The target is a glyoxalase-like domain-containing protein from Nocardia, and the sequence used here may cover just one domain.

Target sequence: MTSGDQPPAEERHGDEIASIRDQLRSIEDTAGAGYRVVREPNPPYGWNLVDPTGVVVCSGPLDRLELWVTRRNTESGQ

The binder is an antibody Fv that starts as: VH: QVQLVQSGAEVKKPGASVKVSCKASGYTFTSYYIHWVRQAPGQGLEWMGYIDPKKGEAKYNEKFKGKATMTSDTSASTAYMELSSLRSDDTAVYYCARAGDPTLPFDYWGQGTTVTVSS VL: DIVMTQSPSTLSASVGDRVTITCKASQSILLFLAWYQQKPGKAPKLLISSIDELQSGVPSRFSGSGSGTEFTLTISSLQPDDFATYFCQQVNQEPLTFGQGTKLEIK

This is the structural model for those sequences.
Amino acid sequence: MTSGDQPPAEERHGDEIASIRDQLRSIEDTAGAGYRVVREPNPPYGWNLVDPTGVVVCSGPLDRLELWVTRRNTESGQ
Amino acid sequence: QVQLVQSGAEVKKPGASVKVSCKASGYTFTSYYIHWVRQAPGQGLEWMGYIDPKKGEAKYNEKFKGKATMTSDTSASTAYMELSSLRSDDTAVYYCARAGDPTLPFDYWGQGTTVTVSS
Amino acid sequence: DIVMTQSPSTLSASVGDRVTITCKASQSILLFLAWYQQKPGKAPKLLISSIDELQSGVPSRFSGSGSGTEFTLTISSLQPDDFATYFCQQVNQEPLTFGQGTKLEIK
């Protein structure tokens, strides 16, 4: 357990929204033009990655969407 | 120019039904959800649900299930909301509004349709 | 359901004043908060999405801030055209809900 890699909890408090905005932007940028990350407004809530044709290609927490896009780009040579 | 134009005011008796239309122009109708919002006299805004014109599927606020039926006609670029078994407390202005996703706010609104229910 | 509570219910101010309206959510709504302006007899108009993103054509004297459960709409220098009722809205989860409104009256 390495506690030295993160700032103390008090210093991170209140920055959660900014972190979410950054991650959303990063996922959409990596996914490419026409992809959108959309909030799932019904249980289990989470997030949906929607392709340019409107198809949900990945659902879950943002970390899962991030992994999906990274894998897709690596496998496609993007 | 994005525009949503609603049908005119209606006066109804208790027990009747009314169907409000919302004609869209200036954008690709099937690319946006159409939400319906109620505003009773002197009151705030209340979300009723939406129609997804691409799939023809509606989602309702539980409060309005059985009261409201939301449909669309893609060939006419028009959304509809029918209110059944009208009561005096259904008297309100009813708005249509569009959104690109279910968790986006409503960027364009119709002018509203006043429905008055009185004996 | 997420309850959105605005304060104050009515606010009187003079042209040129800085005005702040508060919206409180009963649970976290992340960044899924919008503000609308409504004038008598008219449909609501979207002012701000995602807490602080100004819609095109909205004057820069309008701004939003906040996070999680508490949000503010600020008008930096009130103009006569700003007399209206203001609503916040959460779009984080269904049912989508609005605050009860704040009526801004110009002295």

The site on the target combines a helical stretch (H13, G14, I17, I20, R21, L24), strand residues (R36, V38, R39, W47, V50) and loop residues (E40, P41, N42, Y45, T53). Numbering runs sequentially along each chain and follows no antibody scheme. All structures and outcomes here are computed predictions, with no experiment behind them.

## Variant 1

Following heavy-chain T103M and light-chain L31W, how does the binder compare with the starting design?

It is predicted to bind far worse. In the starting design, heavy-chain T103 in CDR-H3 rests against target R39 and P41, and light-chain L31 in CDR-L1 against target I20. The variant cannot be placed reliably on the target. Either larger side chain might crowd the interface, and neither is kept.

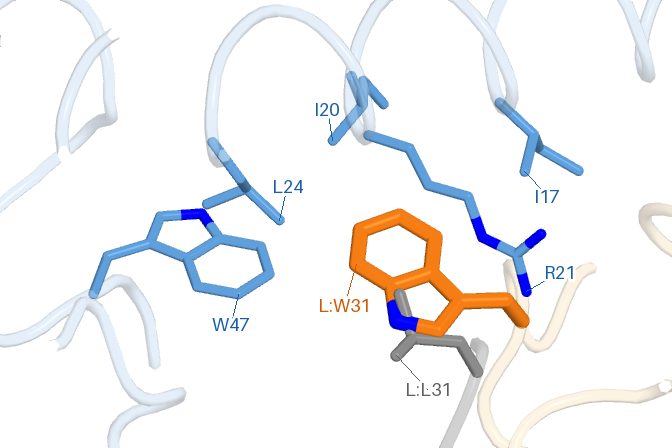
Light-chain L31W is shown near target I17, I20, R21, L24 and W47, with the old side chain gray, the new one orange and target residues blue. Throughout, dashed lines are the polar contacts of just the one model drawn; only those that persist from model to model count as bonds in the text.

## Variant 2

If we introduce heavy-chain T103L alone, should we expect the binder to improve?

No, expect a steep decline. Leucine replaces the small, polar threonine beside target R39 and P41, and no dependable binding arrangement emerges. This suggests that the position needs threonine's compact shape, its hydroxyl or both. The starting design remains the running best.

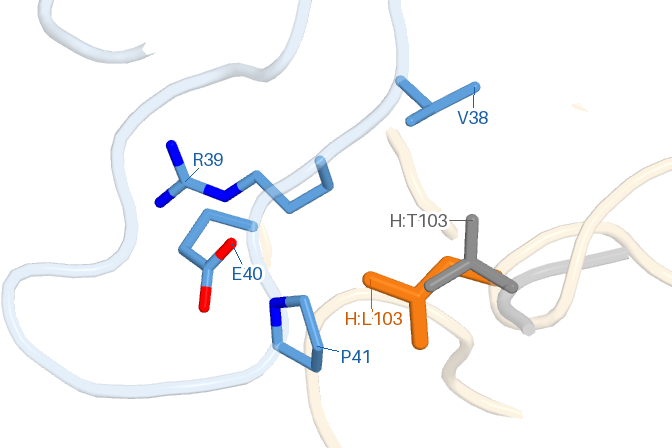
Heavy-chain T103L is shown beside target V38, R39, E40 and P41.

## Variant 3

If we swap in heavy-chain D101F, does the binder hold onto the target any differently?

Not really; the predicted hold is about the same. In CDR-H3, aspartate forms a salt bridge with target R36 and touches V38. Phenylalanine gives up the bridge but lies against target V38 and V50, while heavy-chain T103 gains a hydrogen bond to the target R39 backbone. The gains and the loss appear to cancel, and the change is not adopted.

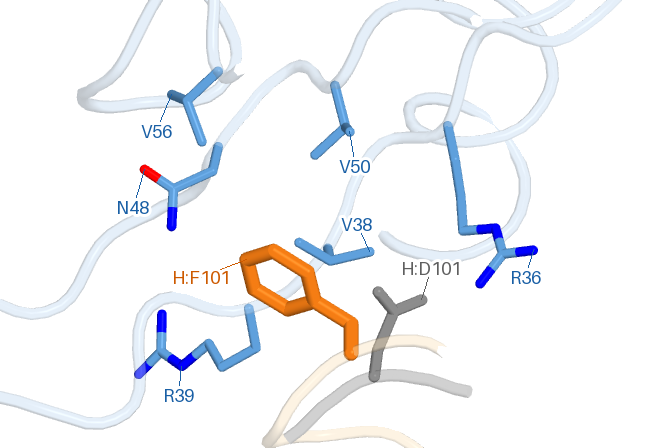
Heavy-chain D101F is shown among target residues including R36, V38, R39 and V50.

## Variant 4

Following heavy-chain L104E and light-chain V91T, how does the binder compare with the running best?

It is predicted to bind better and becomes the running best. Neither position, in CDR-H3 and CDR-L3 respectively, touches the target consistently before or after, and light-chain Q93 loses its contact with target P41. Both changes make a nonpolar side chain polar, but the contacts do not explain the gain or single out either change.

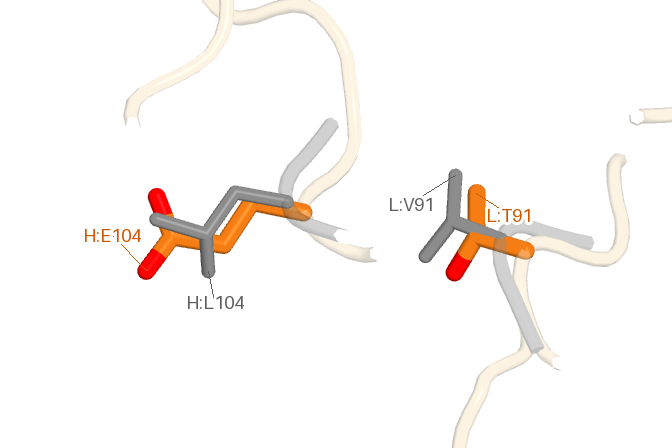
Heavy-chain L104E and light-chain V91T are shown, with no target residue near enough to draw.

## Variant 5

If we introduce light-chain L30G, should we expect an improvement?

No, expect a large decline. This CDR-L1 leucine only grazes target E16, I17, I20, R39 and W47, yet with glycine the binder has no reliable placement. Removing the side chain may leave a gap between the target's helix and strands, or make the binder's loop too flexible. Leucine stays.

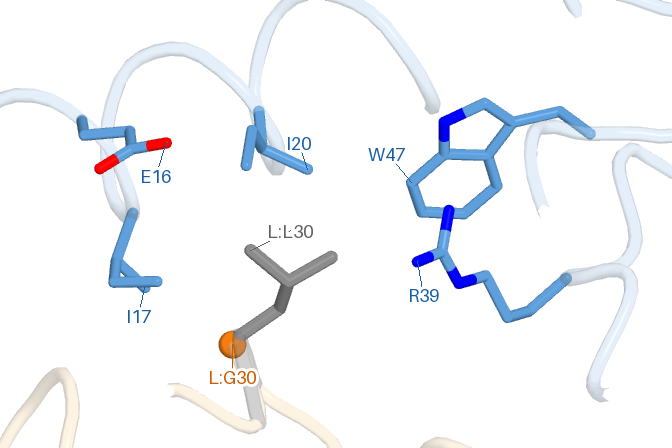
Light-chain L30G is laid onto the earlier design's pose near target E16, I17, I20, R39 and W47.

## Variant 6

If we swap in light-chain S50T/I51D, does the binder hold on any differently?

Yes, it is predicted to lose much of its hold. In the running best, light-chain S50 in CDR-L2 hydrogen-bonds through its backbone to target R21, and light-chain I51 brushes target I17 and R21. The variant gives no trustworthy complex. Added branching at one position or a new charge at the other could disturb the loop, and both changes are dropped.

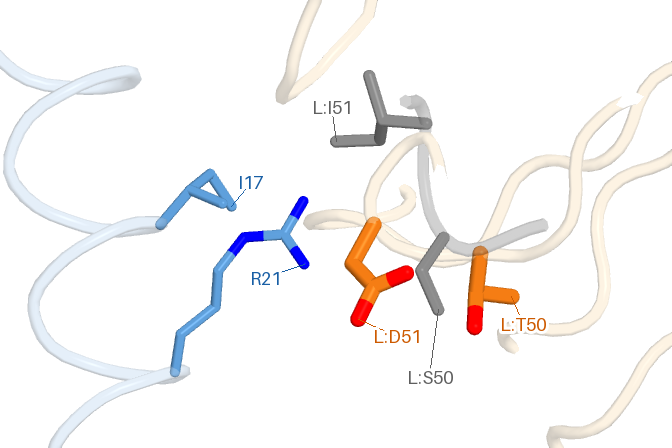
Light-chain S50T/I51D is overlaid on the earlier design's pose beside target I17 and R21.

## Variant 7

With heavy-chain T103W and light-chain L30Y, how does binding compare with the running best?

Predicted binding is far worse, so neither change is kept. The threonine sits against target R39 and P41, while the leucine lightly touches the patch around target I20 and W47. With aromatic rings in their place, the binder's position is uncertain. Crowding is plausible, particularly given the earlier results at heavy-chain 103, but the two changes cannot be separated.

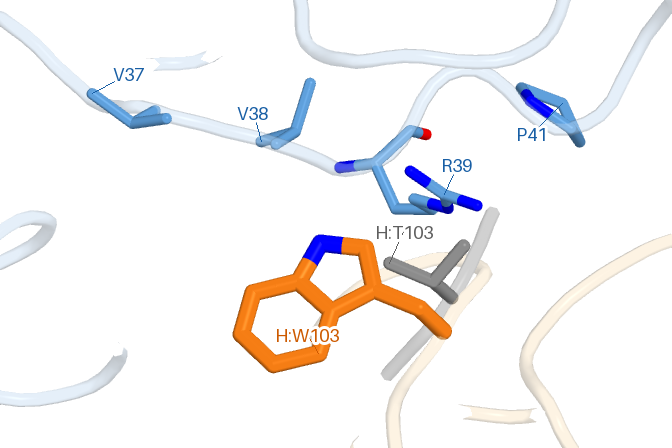
Heavy-chain T103W is shown with target V37, V38, R39 and P41.

## Variant 8

Should we expect light-chain L30N/N92D to improve the binder?

No, expect it to fare far worse. Light-chain N92 in CDR-L3 hydrogen-bonds to target R39, which light-chain L30 also skims. Aspartate might seem a natural partner for arginine, but the variant yields no reliable complex in which to check that pairing. Losing leucine's nonpolar bulk could be costly, as could the added charge. The running best stands.

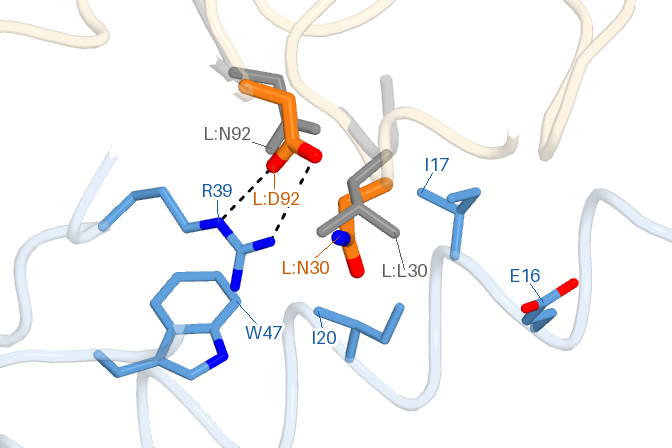
Light-chain L30N/N92D is shown near target E16, I17, I20, R39 and W47.

## Variant 9

If we swap in heavy-chain D101F on the present running best, does the hold change?

Yes, it is predicted to hold on better, and the change is carried forward. Phenylalanine contacts target R36, V38 and V50. The aspartate's salt bridge to target R36 disappears again, but heavy-chain E104, which was leucine in variant 3, now forms its own. The binder apparently gains nonpolar contact while still pairing the arginine's charge, an example of how a change's value can depend on its neighbours.

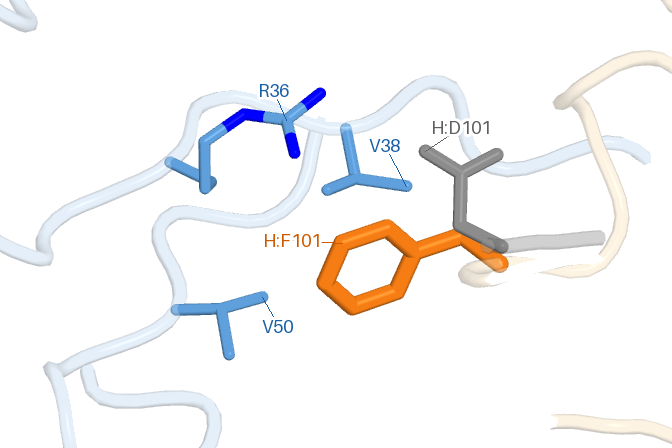
Heavy-chain D101F is shown against target R36, V38 and V50.

## Variant 10

Following light-chain L31Q/E94M, how does the binder compare with the running best?

It is predicted to bind far worse and is set aside. In the running best, light-chain L31 leans on target R21. Light-chain E94 in CDR-L3 lies along target P41 and N42, with a backbone-to-backbone hydrogen bond to the first and a further hydrogen bond to the second. The variant cannot be positioned with confidence. Glutamine may suit the helix poorly, or methionine may fail to replace glutamate's polar contact.

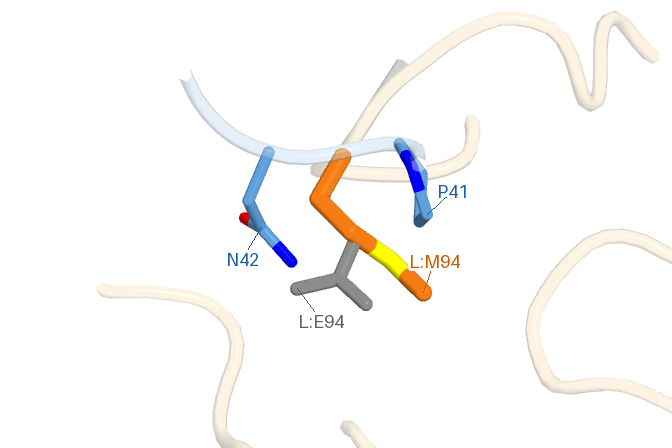
Light-chain E94M is laid onto the earlier design's pose next to target P41 and N42.

## Variant 11

If we introduce heavy-chain G100R and light-chain F32M, should we expect the binder to improve?

Yes, improvement is expected, and both changes join the running best. In CDR-H3, glycine has no lasting target contact, and arginine only grazes target R36. In CDR-L1, methionine keeps phenylalanine's contact with target R39 but loses W47. Light-chain L31 also reaches target L24, while light-chain Q93 loses a hydrogen bond to target Y45. The binder may settle better against the helix, though neither change can take the credit alone.

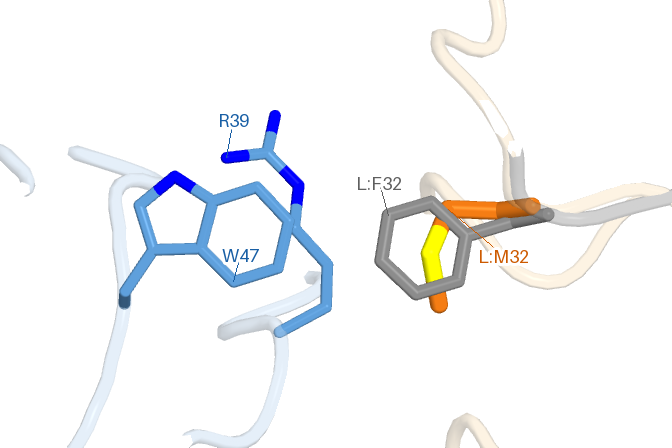
Light-chain F32M is shown with target R39 and W47.

## Variant 12

If we swap in light-chain L30I/Q93M, does the binder grip the target any differently?

Yes, its predicted grip weakens, and the pair is dropped. Light-chain residue 30 shifts from target W47 to I20, while methionine, like glutamine, rests on target Y45. Light-chain L31 trades target L24 for I20, light-chain M32 picks up target W47, and the light-chain N92 backbone gains a hydrogen bond to target R39. These new contacts may reflect a less favorable seating of CDR-L1.

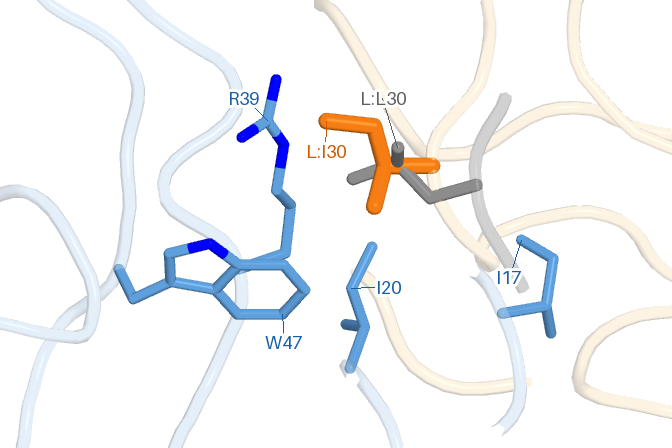
Light-chain L30I is shown among target I17, I20, R39 and W47.

## Variant 13

After light-chain I51N/Q93Y, how does binding compare with the running best?

It is predicted to be worse, so the running best is unchanged. Asparagine brushes target I17 and R21 just as isoleucine does, and tyrosine keeps glutamine's contact with target Y45. The contacts offer no explanation for the decline.

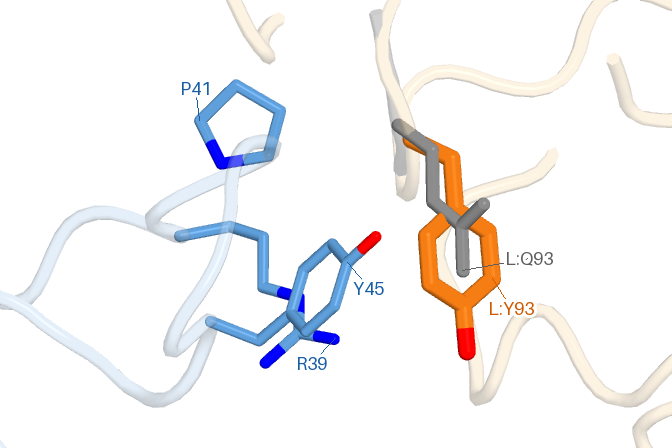
Light-chain Q93Y is shown beside target R39, P41 and Y45.

## Variant 14

If we introduce heavy-chain E104Q, should we expect better binding?

No, expect no meaningful change. Glutamine is similar in size but uncharged, and it loses the salt bridge to target R36 without forming another steady contact. That bridge seems to matter little in this design, which cautions against crediting it with the whole gain in variant 9. Glutamate is retained.

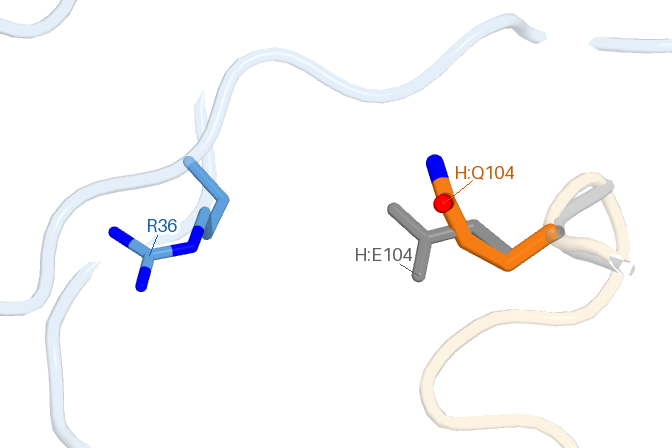
Heavy-chain E104Q is shown near target R36.

## Variant 15

If we swap heavy-chain T103L into the present running best, does it hold on any differently?

Yes, its predicted hold is far weaker, and threonine stays. Leucine still touches target R39 and P41 but loses threonine's hydrogen bond to the R39 backbone. Elsewhere, heavy-chain K54 and light-chain E94 lose their hydrogen bonds to the backbones of target T53 and P41 respectively, and light-chain M32 leaves target R39. A bulkier residue with no hydroxyl seems to unseat much of the interface.

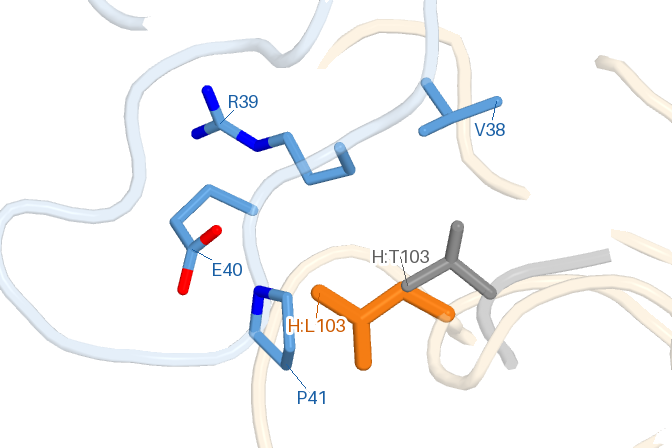
Heavy-chain T103L is shown alongside target V38, R39, E40 and P41.

## Variant 16

Following light-chain L31I/S50D, how does the binder compare with the running best?

It is predicted to bind far worse, and neither change is kept. Light-chain residue 31 moves from target R21 and L24 to I17 and I20, while aspartate preserves serine's backbone hydrogen bond to target R21. Light-chain I51 settles against target I17, and the light-chain N92 backbone bonds to target R39, but heavy-chain R100 comes close to target R36. Altered helix packing or repulsion between these arginines may contribute.

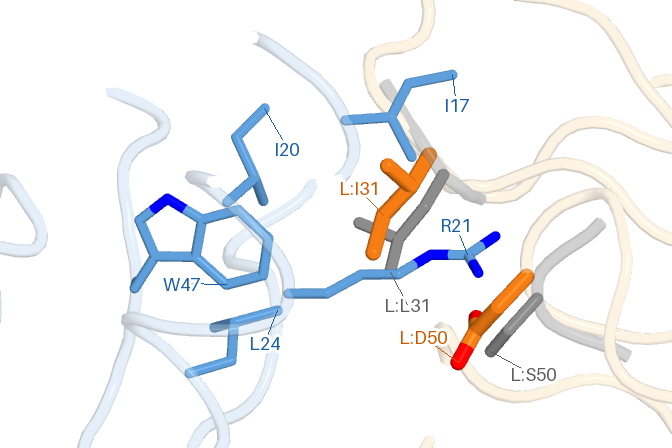
Light-chain L31I/S50D is shown with target I17, I20, R21, L24 and W47.

## Variant 17

If we introduce light-chain E94N, should we expect the binder to improve?

No, expect about the same binding. Asparagine keeps the packing and backbone hydrogen bond with target P41, along with the hydrogen bond to target N42. It no longer lies against N42, and heavy-chain K59 loses its hydrogen bond to that residue. Hydrogen bonding therefore seems more important here than negative charge. The change is not adopted.

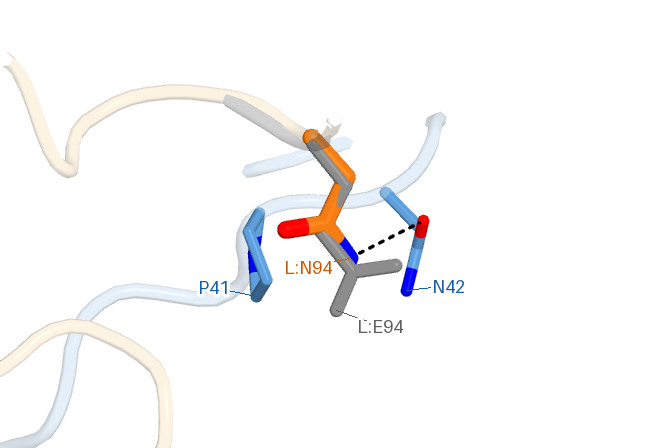
Light-chain E94N is shown beside target P41 and N42.

## The overall best design

Variant 11 is the overall best, with a confidently modelled interface and far better predicted binding than the start. It carries heavy-chain G100R/D101F/L104E and light-chain F32M/V91T.

Its sequence is: VH: QVQLVQSGAEVKKPGASVKVSCKASGYTFTSYYIHWVRQAPGQGLEWMGYIDPKKGEAKYNEKFKGKATMTSDTSASTAYMELSSLRSDDTAVYYCARARFPTEPFDYWGQGTTVTVSS VL: DIVMTQSPSTLSASVGDRVTITCKASQSILLMLAWYQQKPGKAPKLLISSIDELQSGVPSRFSGSGSGTEFTLTISSLQPDDFATYFCQQTNQEPLTFGQGTKLEIK

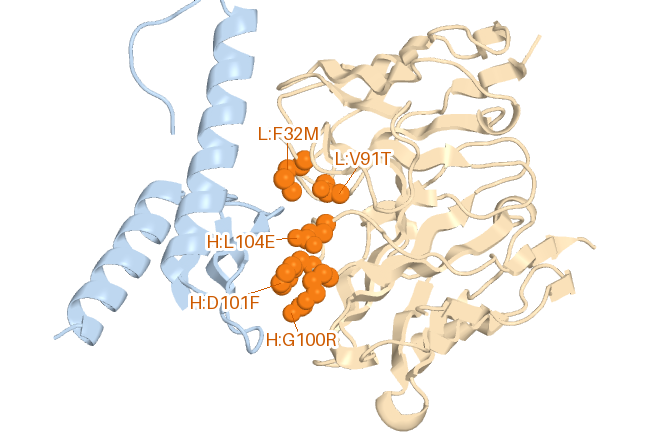
The whole final complex is shown with the target pale blue, the binder pale orange and the side chains that differ from the start as orange spheres.

## What does this target want from a binder?

Along the target's strands, the predictions favor threonine at heavy-chain 103, where it fits against target R39 and P41 and bonds to the R39 backbone. They favor phenylalanine at heavy-chain 101, over target R36, V38 and V50, once heavy-chain L104E and light-chain V91T are present. Heavy-chain 104 accepts glutamate or glutamine, while heavy-chain R100 and light-chain M32 are supported only as a pair.

Near target W47 and the helix, the predictions favor leucines at light-chain 30 and 31, although only the first was changed alone. Target R21 is held by the backbone of light-chain S50 and by salt bridges from light-chain D52 and E53, two acids that were never varied. Light-chain 94 suits a polar side chain that hydrogen-bonds to target N42, and the best design keeps light-chain N92 and Q93 against target R39 and Y45.

The predictions argue most clearly against larger, hydrophobic residues at heavy-chain 103 and glycine at light-chain 30. Changes at light-chain 31, 50, 51, 92 and 93 also call for caution, though each fared poorly only as part of a pair.